The chemical problem posed by this site on oig-4, an immunoglobulin domain-containing protein from Caenorhabditis elegans, is how to cover two different surfaces at once. A helical stretch mixes greasy side chains with polar and charged ones, while the neighboring strands and loops offer small hydrophobic patches and exposed backbone. A binder has to bury the nonpolar parts without leaving the polar ones short of partners.

The target sequence: RGGRRGGKGKGKSNLQFAQVAEFSLVQTVLSDNRSAQIITGSHFSQTYRLGYKLLIICKARGDPRPTIKWYKEGAEIQPKASIHYYEKPIENDTIWSKLEVDPATMGDQGVYACVANNPHGVMAKNFKAEYTY

The starting binder, a nanobody: QLQLQESGPGLVKPSETLSLTCTVSGGSISKQLVGWSWIRQPPGKGLEWIGHIFSGGTTQYNPSLKNRVTISVDTSKNQFSLKLSSVTAADTAVYYCARLDILSQKFDSRGQGTLVTVSS

A model of the two together, with the target as the first chain:
Amino acid sequence: RGGRRGGKGKGKSNLQFAQVAEFSLVQTVLSDNRSAQIITGSHFSQTYRLGYKLLIICKARGDPRPTIKWYKEGAEIQPKASIHYYEKPIENDTIWSKLEVDPATMGDQGVYACVANNPHGVMAKNFKAEYTY
Amino acid sequence: QLQLQESGPGLVKPSETLSLTCTVSGGSISKQLVGWSWIRQPPGKGLEWIGHIFSGGTTQYNPSLKNRVTISVDTSKNQFSLKLSSVTAADTAVYYCARLDILSQKFDSRGQGTLVTVSS
């Protein structure tokens, strides 16, 4: 897999930097047990039925216990009546969080993220929500 | 448009401290959910991640360099910096600064790079 100068004009250089970004995020998790880590979460692909619920879950651990915030398409999710947040602290170091969209509509599809943050680190996990009939 | 530019001496003597600054223009160093990163490429070798500093001051360093690296921010100048102590010829490289977008998990901007040579 060599360098590329295709339609974007930066193939090899961009790929090498993407690999470095991934490595750095893994090293962050491995190098400090206290840093916020997302230890479980929903599958990346989230299929929902129009008019039913979309549910996305993240569970994070860290010392101190992390906070979790939810984002859609890179932006903080705006409040609306269909959106509910649930969280449950577990032990001294873990937080479970659920984003619920009920009822979910066509406009609710897209890329969601949970971001776990504490003084020692930050970690994000992405989810792609797509509807079906 | 966001631009990042590395600056600092191109020649550093062995055992001294390599010091570089990245000037951020077209955006704020205090932006949330980003990391400010240093990466290097020794001649003929692959890219090596050096470290990140996040808004709020948290730093994370490549373990292979951890004891020699300091990354810091000067918000008044909209800059972040790298200090790498006790350099040897192995630290000769092109050094890049970059912005890591935490949500996309990618560098969404980087500088052109600056060569730093460690030599007597």

Residues are numbered sequentially along each chain, with no antibody numbering scheme. All structures and outcomes here are computed, so they are plausible predictions that no measurement has confirmed.

At the start, the nanobody's framework lies against the target's helical stretch, its CDR2 loop reaches target residues His120 to Val122, and its CDR3 loop spans helix and strands. Each variant is made from, and compared with, the best design so far, called the template.

## Variant 1: positions 60 and 103

Changing Gln60 to Thr and Leu103 to Ile leaves predicted affinity about the same. The original residues hydrogen-bond to target His120 and Asn126, respectively, whereas their replacements only rest against them. The pose also shifts, moving binder Ile39 and Leu47 from target Phe17 to Phe23, so new packing may offset the losses. The template stays.

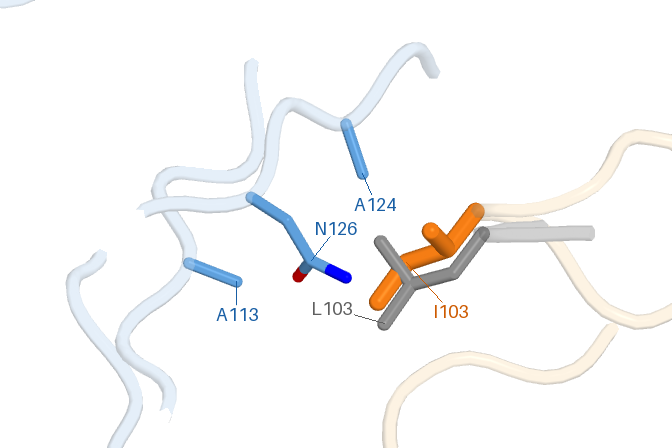
Leu103 to Ile, with the old binder overlaid on the new pose, shows the old side chain in gray, the new in orange, and target Ala113, Ala124 and Asn126 in blue. Each close-up shows one of several predicted models, with close polar atoms joined by dashes; the text counts only contacts that most of the models share.

## Variant 2: positions 52 and 107

With His52 to Leu and Phe107 to Ala, the nanobody is predicted to bind far worse, and it has no reliable placement on the target. In the template, His52 hydrogen-bonds to target Ser24, and Phe107 covers target Phe17, Val20 and Ala21. Leucine cannot make that bond and alanine offers little surface, so either change could be responsible.

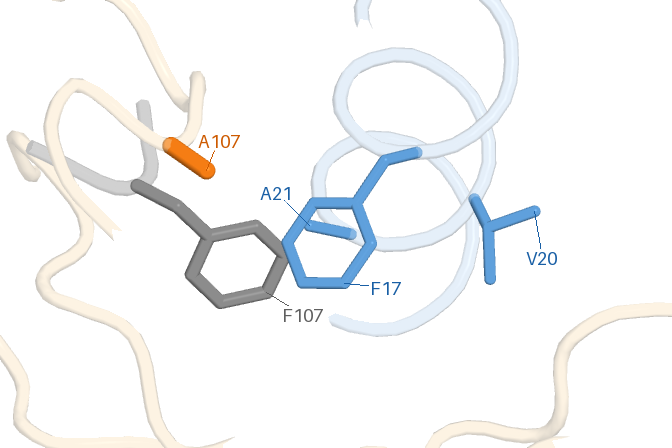
Phe107 to Ala is shown beside target Phe17, Val20 and Ala21.

## Variant 3: positions 54 and 103

Phe54 to Met together with Leu103 to Trp is predicted to weaken binding greatly. The template sets Phe54 against target Val122 and Leu103 against target Gly74. Losing a flat ring or adding a bulky one might spoil that fit, but the new pose is too uncertain to tell.

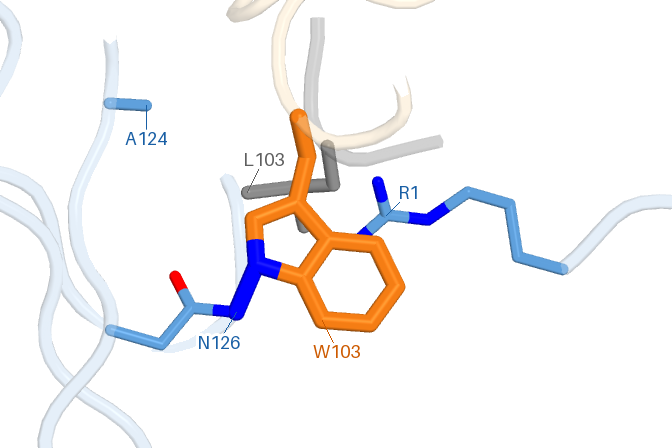
Leu103 to Trp appears with target Arg1, Ala124 and Asn126, the old binder overlaid on the new pose.

## Variant 4: positions 60, 102 and 103

This variant combines Gln60 to Arg, Ile102 to Tyr and Leu103 to Asp, and predicted affinity falls sharply. No dependable pose emerges. Arginine brings charge to the contact with target His120, tyrosine adds bulk at target Val122, and aspartate replaces nonpolar packing at target Gly74 with a group that is costly to bury. Any of these could contribute.

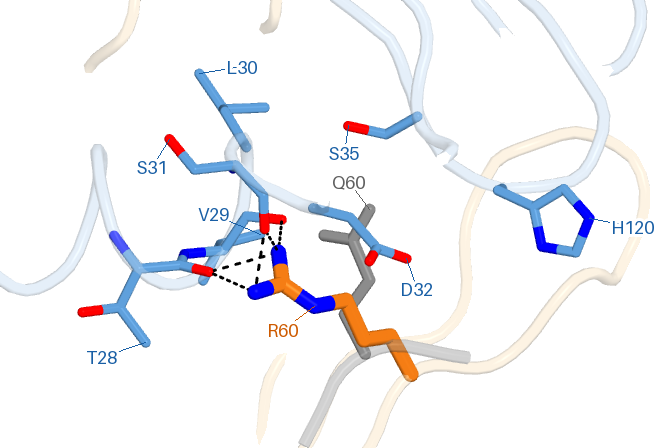
Gln60 to Arg is drawn among target residues including Thr28, Asp32, Ser35 and His120.

## Variant 5: positions 103 and 107

Pairing Leu103 to Trp with Phe107 to Leu gives a design predicted to bind much more weakly. The old residues touch target Gly74 and the helix, respectively, but the new ones cannot be placed with confidence. Trp103 also appears in variant 3, which casts suspicion on its bulk without isolating it.

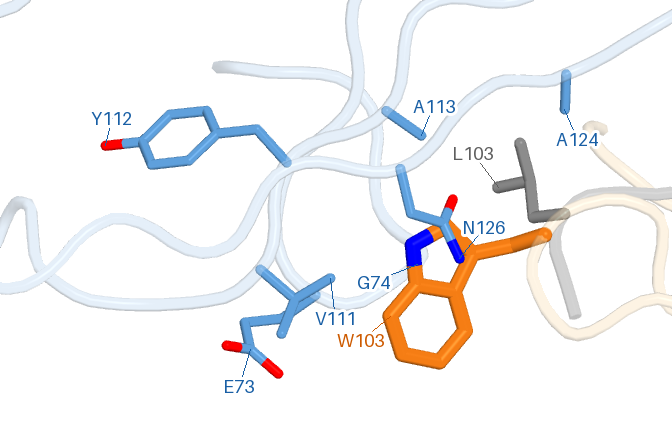
Leu103 to Trp is shown near target residues including Gly74, Ala113, Ala124 and Asn126.

## Variant 6: positions 102, 103 and 105

After Ile102 to Tyr, Leu103 to Ser and Gln105 to Ile, predicted affinity falls steeply, and the binding geometry is unresolved. Gln105 normally lies against target Leu25 and hydrogen-bonds to the backbone of target Ala124. An isoleucine side chain cannot supply that bond, though the neighboring changes may matter as much.

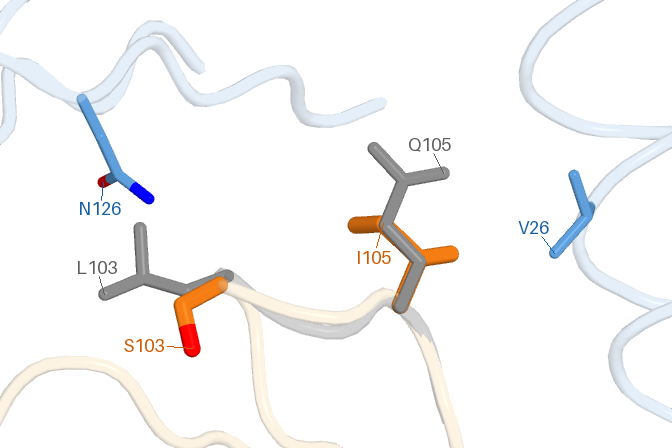
Leu103 to Ser and Gln105 to Ile appear with target Val26 and Asn126, the old binder overlaid on the new pose.

## Variant 7: positions 58, 105 and 107

Together, Thr58 to Tyr, Gln105 to Asp and Phe107 to Trp are predicted to weaken binding severely. Without a trustworthy pose, explanations are tentative. Larger rings may crowd the target's His120 loop and helix, and aspartate lacks the amide that glutamine offers to target Ala124.

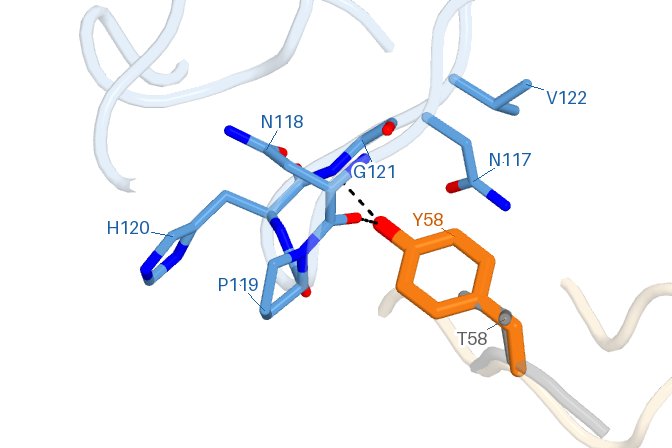
Thr58 to Tyr is drawn beside target Asn117 through Val122, the old binder overlaid on the new pose.

## Variant 8: positions 54 and 102

A nanobody carrying Phe54 to Ile and Ile102 to Trp is predicted to bind far worse and finds no convincing position. Both original side chains press on target Val122. Swapping which one is aromatic and which is branched keeps them hydrophobic, so shape probably matters here as well as greasiness. The starting design remains the template.

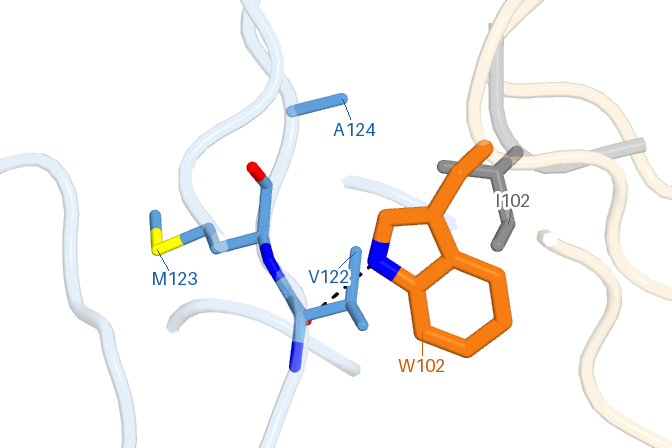
Ile102 to Trp is shown with target Val122, Met123 and Ala124.

## Variant 9: positions 29, 54 and 100

The changes Ile29 to Val, Phe54 to Tyr and Leu100 to Tyr are predicted to strengthen binding. Tyr54 keeps a ring on target Val122, adds a hydrogen bond to its backbone and reaches target Gly121. Where Leu100 only grazes target Ala21 and Leu25, the longer Tyr100 settles against Leu25. Position 29 makes no lasting contact either way, so the tyrosines are the likelier contributors, though neither is tested alone. All three changes enter the template.

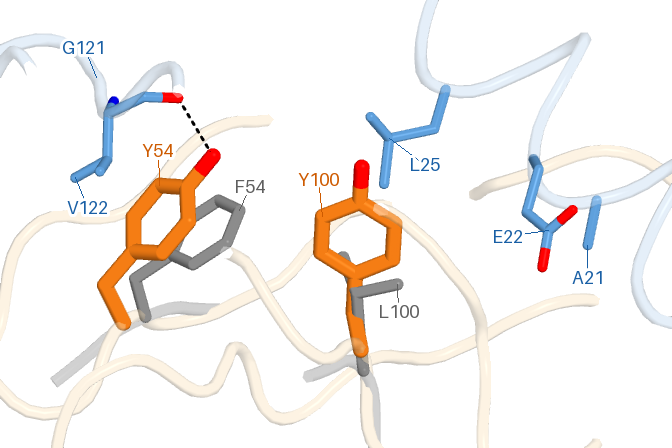
Phe54 to Tyr and Leu100 to Tyr appear with target Ala21, Glu22, Leu25, Gly121 and Val122.

## Variant 10: positions 60 and 102

With Gln60 to Asn and Ile102 to Phe, predicted affinity falls. In the current template, Gln60 hydrogen-bonds to target Ser35 and the backbone of target His120, and the shorter asparagine keeps only the latter. Phe102 still meets target Val122, but binder Tyr54 loses its bond there, perhaps through crowding. Binder Arg110 also loses its bond to target Asn14. Neither change is kept.

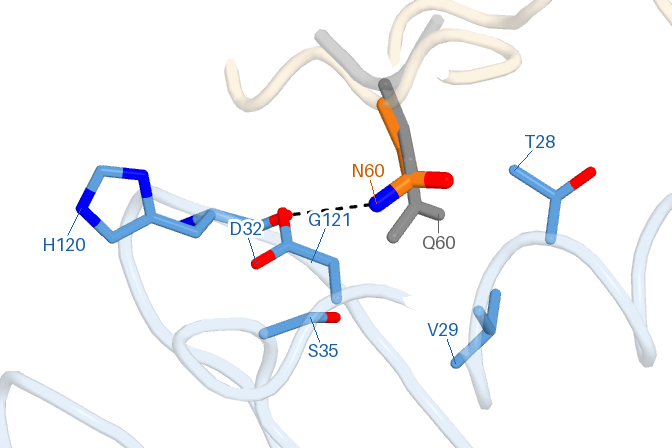
Gln60 to Asn is drawn near target residues including Thr28, Ser35, His120 and Gly121.

## Variant 11: positions 54, 58 and 103

Combining Tyr54 to Arg, Thr58 to Ser and Leu103 to Ser yields a variant predicted to bind far more weakly, with no credible pose. The template residues rest on target Pro119 through Val122 and on target Gly74. Charged or smaller polar replacements plausibly remove too much nonpolar surface.

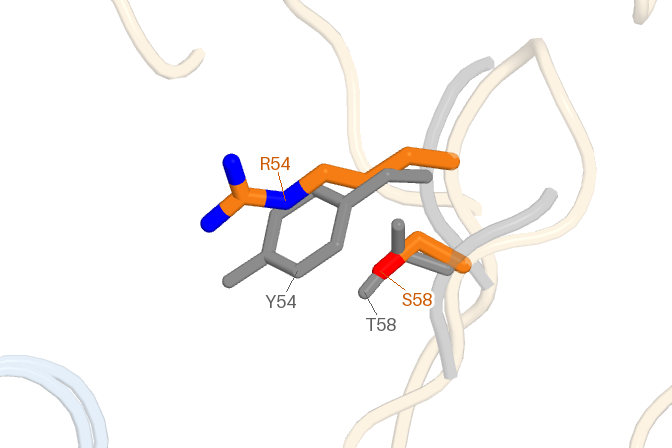
Thr58 to Ser and Tyr54 to Arg are shown with the old binder overlaid on the new pose and no target residue close enough to draw.

## Variant 12: positions 104 and 106

Ser104 to Thr and Lys106 to Arg are predicted to leave binding essentially unchanged. Arg106 retains lysine's packing against target Glu22 and adds a salt bridge to it, while position 104 gives up a faint touch on target Asn126. Gains and losses elsewhere may cancel: binder Trp49 reaches target Val29, for example, but binder His52 leaves target Leu25. The template stands.

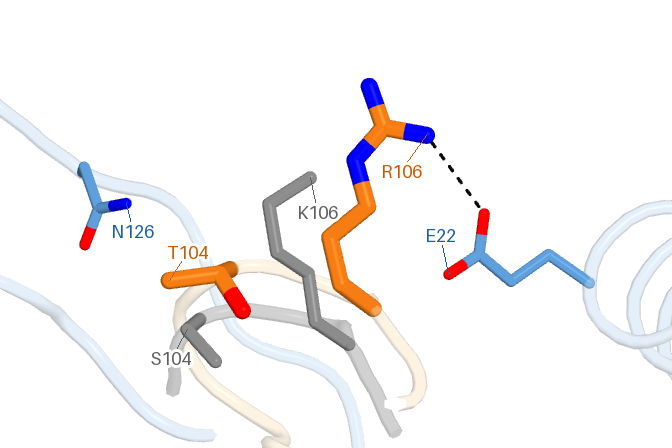
Lys106 to Arg and Ser104 to Thr appear with target Glu22 and Asn126.

## Variant 13: positions 58, 103 and 104

With Thr58 to Phe, Leu103 to Ile and Ser104 to Thr, the design is predicted to bind worse. Phe58 meets target Asn117 instead of Pro119 and His120, suggesting that a ring fits poorly in threonine's place. Ile103 trades target Gly74 for Tyr71 and Ala113 but keeps its backbone bond to target Asn126, and position 104 stays marginal. None of these carries forward.

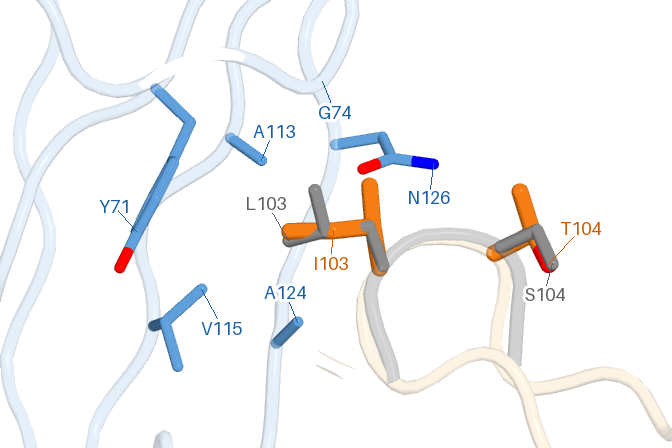
Leu103 to Ile and Ser104 to Thr are drawn with target residues including Tyr71, Gly74, Ala113 and Asn126.

## Variant 14: positions 102 and 106

Here Ile102 to Val accompanies Lys106 to Arg, and predicted affinity rises. Valine holds the contact with target Val122 using a smaller side chain, and arginine again forms a salt bridge with target Glu22. Since Arg106 brings no clear gain in variant 12, an easier fit for valine may be the difference, although the contacts do not show it. Both changes join the template.

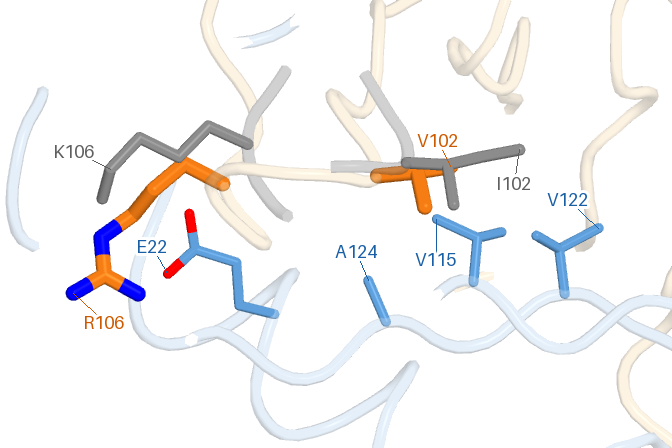
Ile102 to Val and Lys106 to Arg are shown with target Glu22, Val115, Val122 and Ala124.

## Variant 15: positions 58 and 107

After Thr58 to Ile and Phe107 to Ile, the nanobody is predicted to bind more tightly. Ile58 lies on target Pro119 and His120 as threonine does, and its wholly nonpolar side chain may suit those rings better. Ile107 exchanges target Ala21 and Leu25 for Ala18, while keeping its packing and backbone hydrogen bond with target Glu22. The pair is carried into the template.

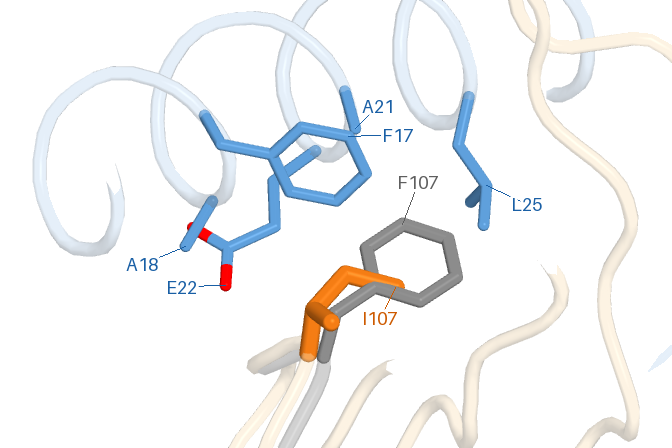
Phe107 to Ile appears beside target Phe17, Ala18, Ala21, Glu22 and Leu25.

## Variant 16: positions 106 and 107

Returning Arg106 to Lys and Ile107 to Phe makes little difference to predicted affinity. The salt bridge with target Glu22 disappears and Lys106 sits near the similarly charged target Arg4, but Phe107 regains target Ala21 and Leu25. These effects may balance, or the preceding gains may owe more to binder Val102 and Ile58, both still present. The template keeps Arg106 and Ile107.

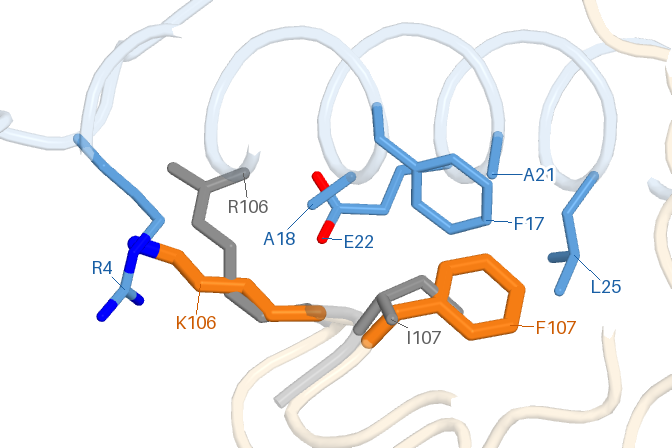
Ile107 to Phe and Arg106 to Lys are drawn with target residues including Arg4, Ala21, Glu22 and Leu25.

## Variant 17: positions 54 and 100

Tyr54 to Met plus Tyr100 to Trp is predicted to weaken binding. The new side chains still touch target Val122 and Leu25, respectively, so their own contacts do not explain the result. Elsewhere, binder Gln60 loses its bond to target His120 and binder Arg106 its packing on target Glu22, hinting at a poorer overall fit despite some new contacts. The template is unchanged.

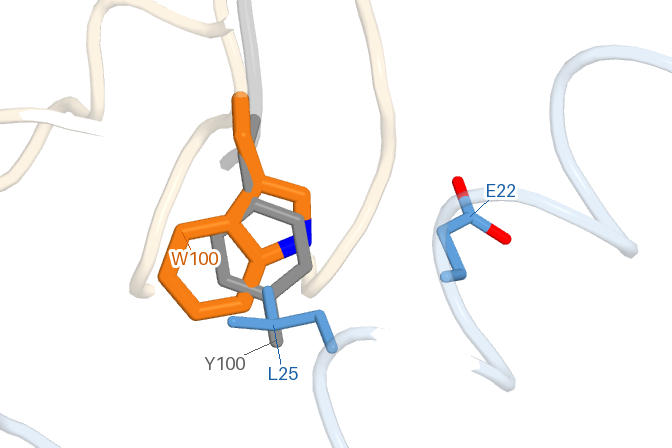
Tyr100 to Trp is shown with target Glu22 and Leu25.

## Variant 18: positions 58, 102 and 107

With Ile58 to Thr, Val102 to Leu and Ile107 to Phe, predicted affinity falls. Thr58 gains a hydrogen bond to target Asn117 but leaves His120, Leu102 stays on target Val122, and Phe107 covers more of the helix. Meanwhile, binder Leu103 loses both its packing on target Gly74 and its backbone bond to target Asn126. The larger Leu102 may displace its neighbor, though the changes cannot be separated. None is kept.

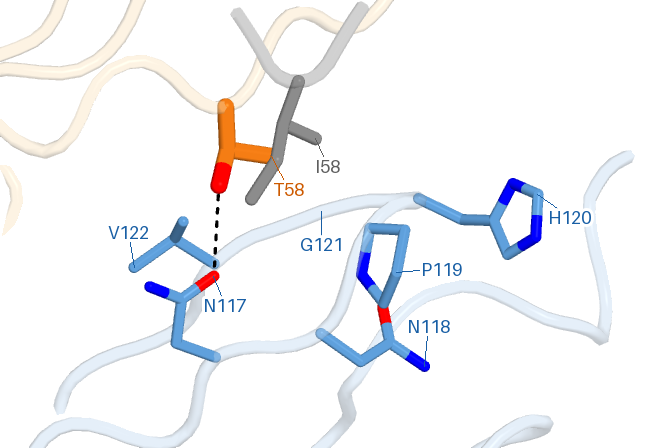
Ile58 to Thr appears beside target Asn117 through Val122.

## What this target wants

The best design is variant 15, which is predicted to bind far better than the start. It carries Ile29 to Val, Phe54 to Tyr, Thr58 to Ile, Leu100 to Tyr, Ile102 to Val, Lys106 to Arg and Phe107 to Ile. Confidence in its modelled interface is moderate.

Its sequence: QLQLQESGPGLVKPSETLSLTCTVSGGSVSKQLVGWSWIRQPPGKGLEWIGHIYSGGITQYNPSLKNRVTISVDTSKNQFSLKLSSVTAADTAVYYCARYDVLSQRIDSRGQGTLVTVSS

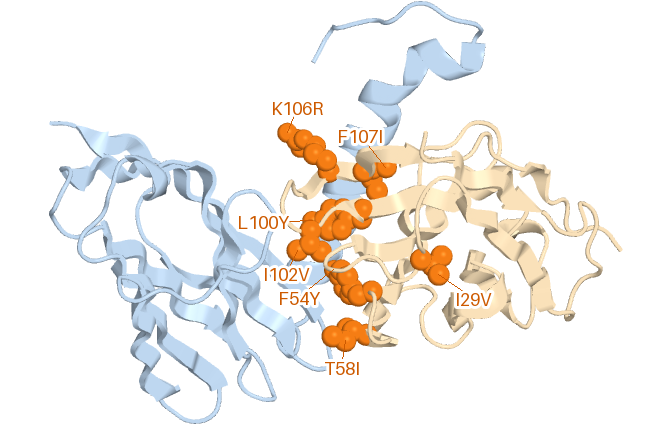
The whole final complex shows the target in pale blue and the binder in pale orange, with side chains that differ from the start as orange spheres.

Along the target's helix, the predictions favor broad hydrophobic cover. Binder Ile39, Leu47 and Tyr96 gather around target Phe17, while binder Trp49, His52 and Tyr100 meet target Leu25. Binder position 107 accepts isoleucine or phenylalanine. Binder Arg110 bonds to target Asn14 and binder Arg106 pairs with target Glu22, though that salt bridge appears dispensable.

Around target Pro119 to Val122, they favor carefully sized binder side chains: tyrosine at 54, isoleucine at 58 and a compact valine at 102. They also favor keeping binder Gln60 and Gln105 for their hydrogen bonds to the target backbone, and binder Leu103 for its fit against target Gly74 and Asn126.

Because every variant combines changes, the warnings are tentative. The predictions disfavor aromatic rings at binder positions 58 and 102, losing the ring at 54, and tryptophan or small polar residues at 103. Replacing Gln105 also looks risky, as does giving up His52 while cutting position 107 down to alanine.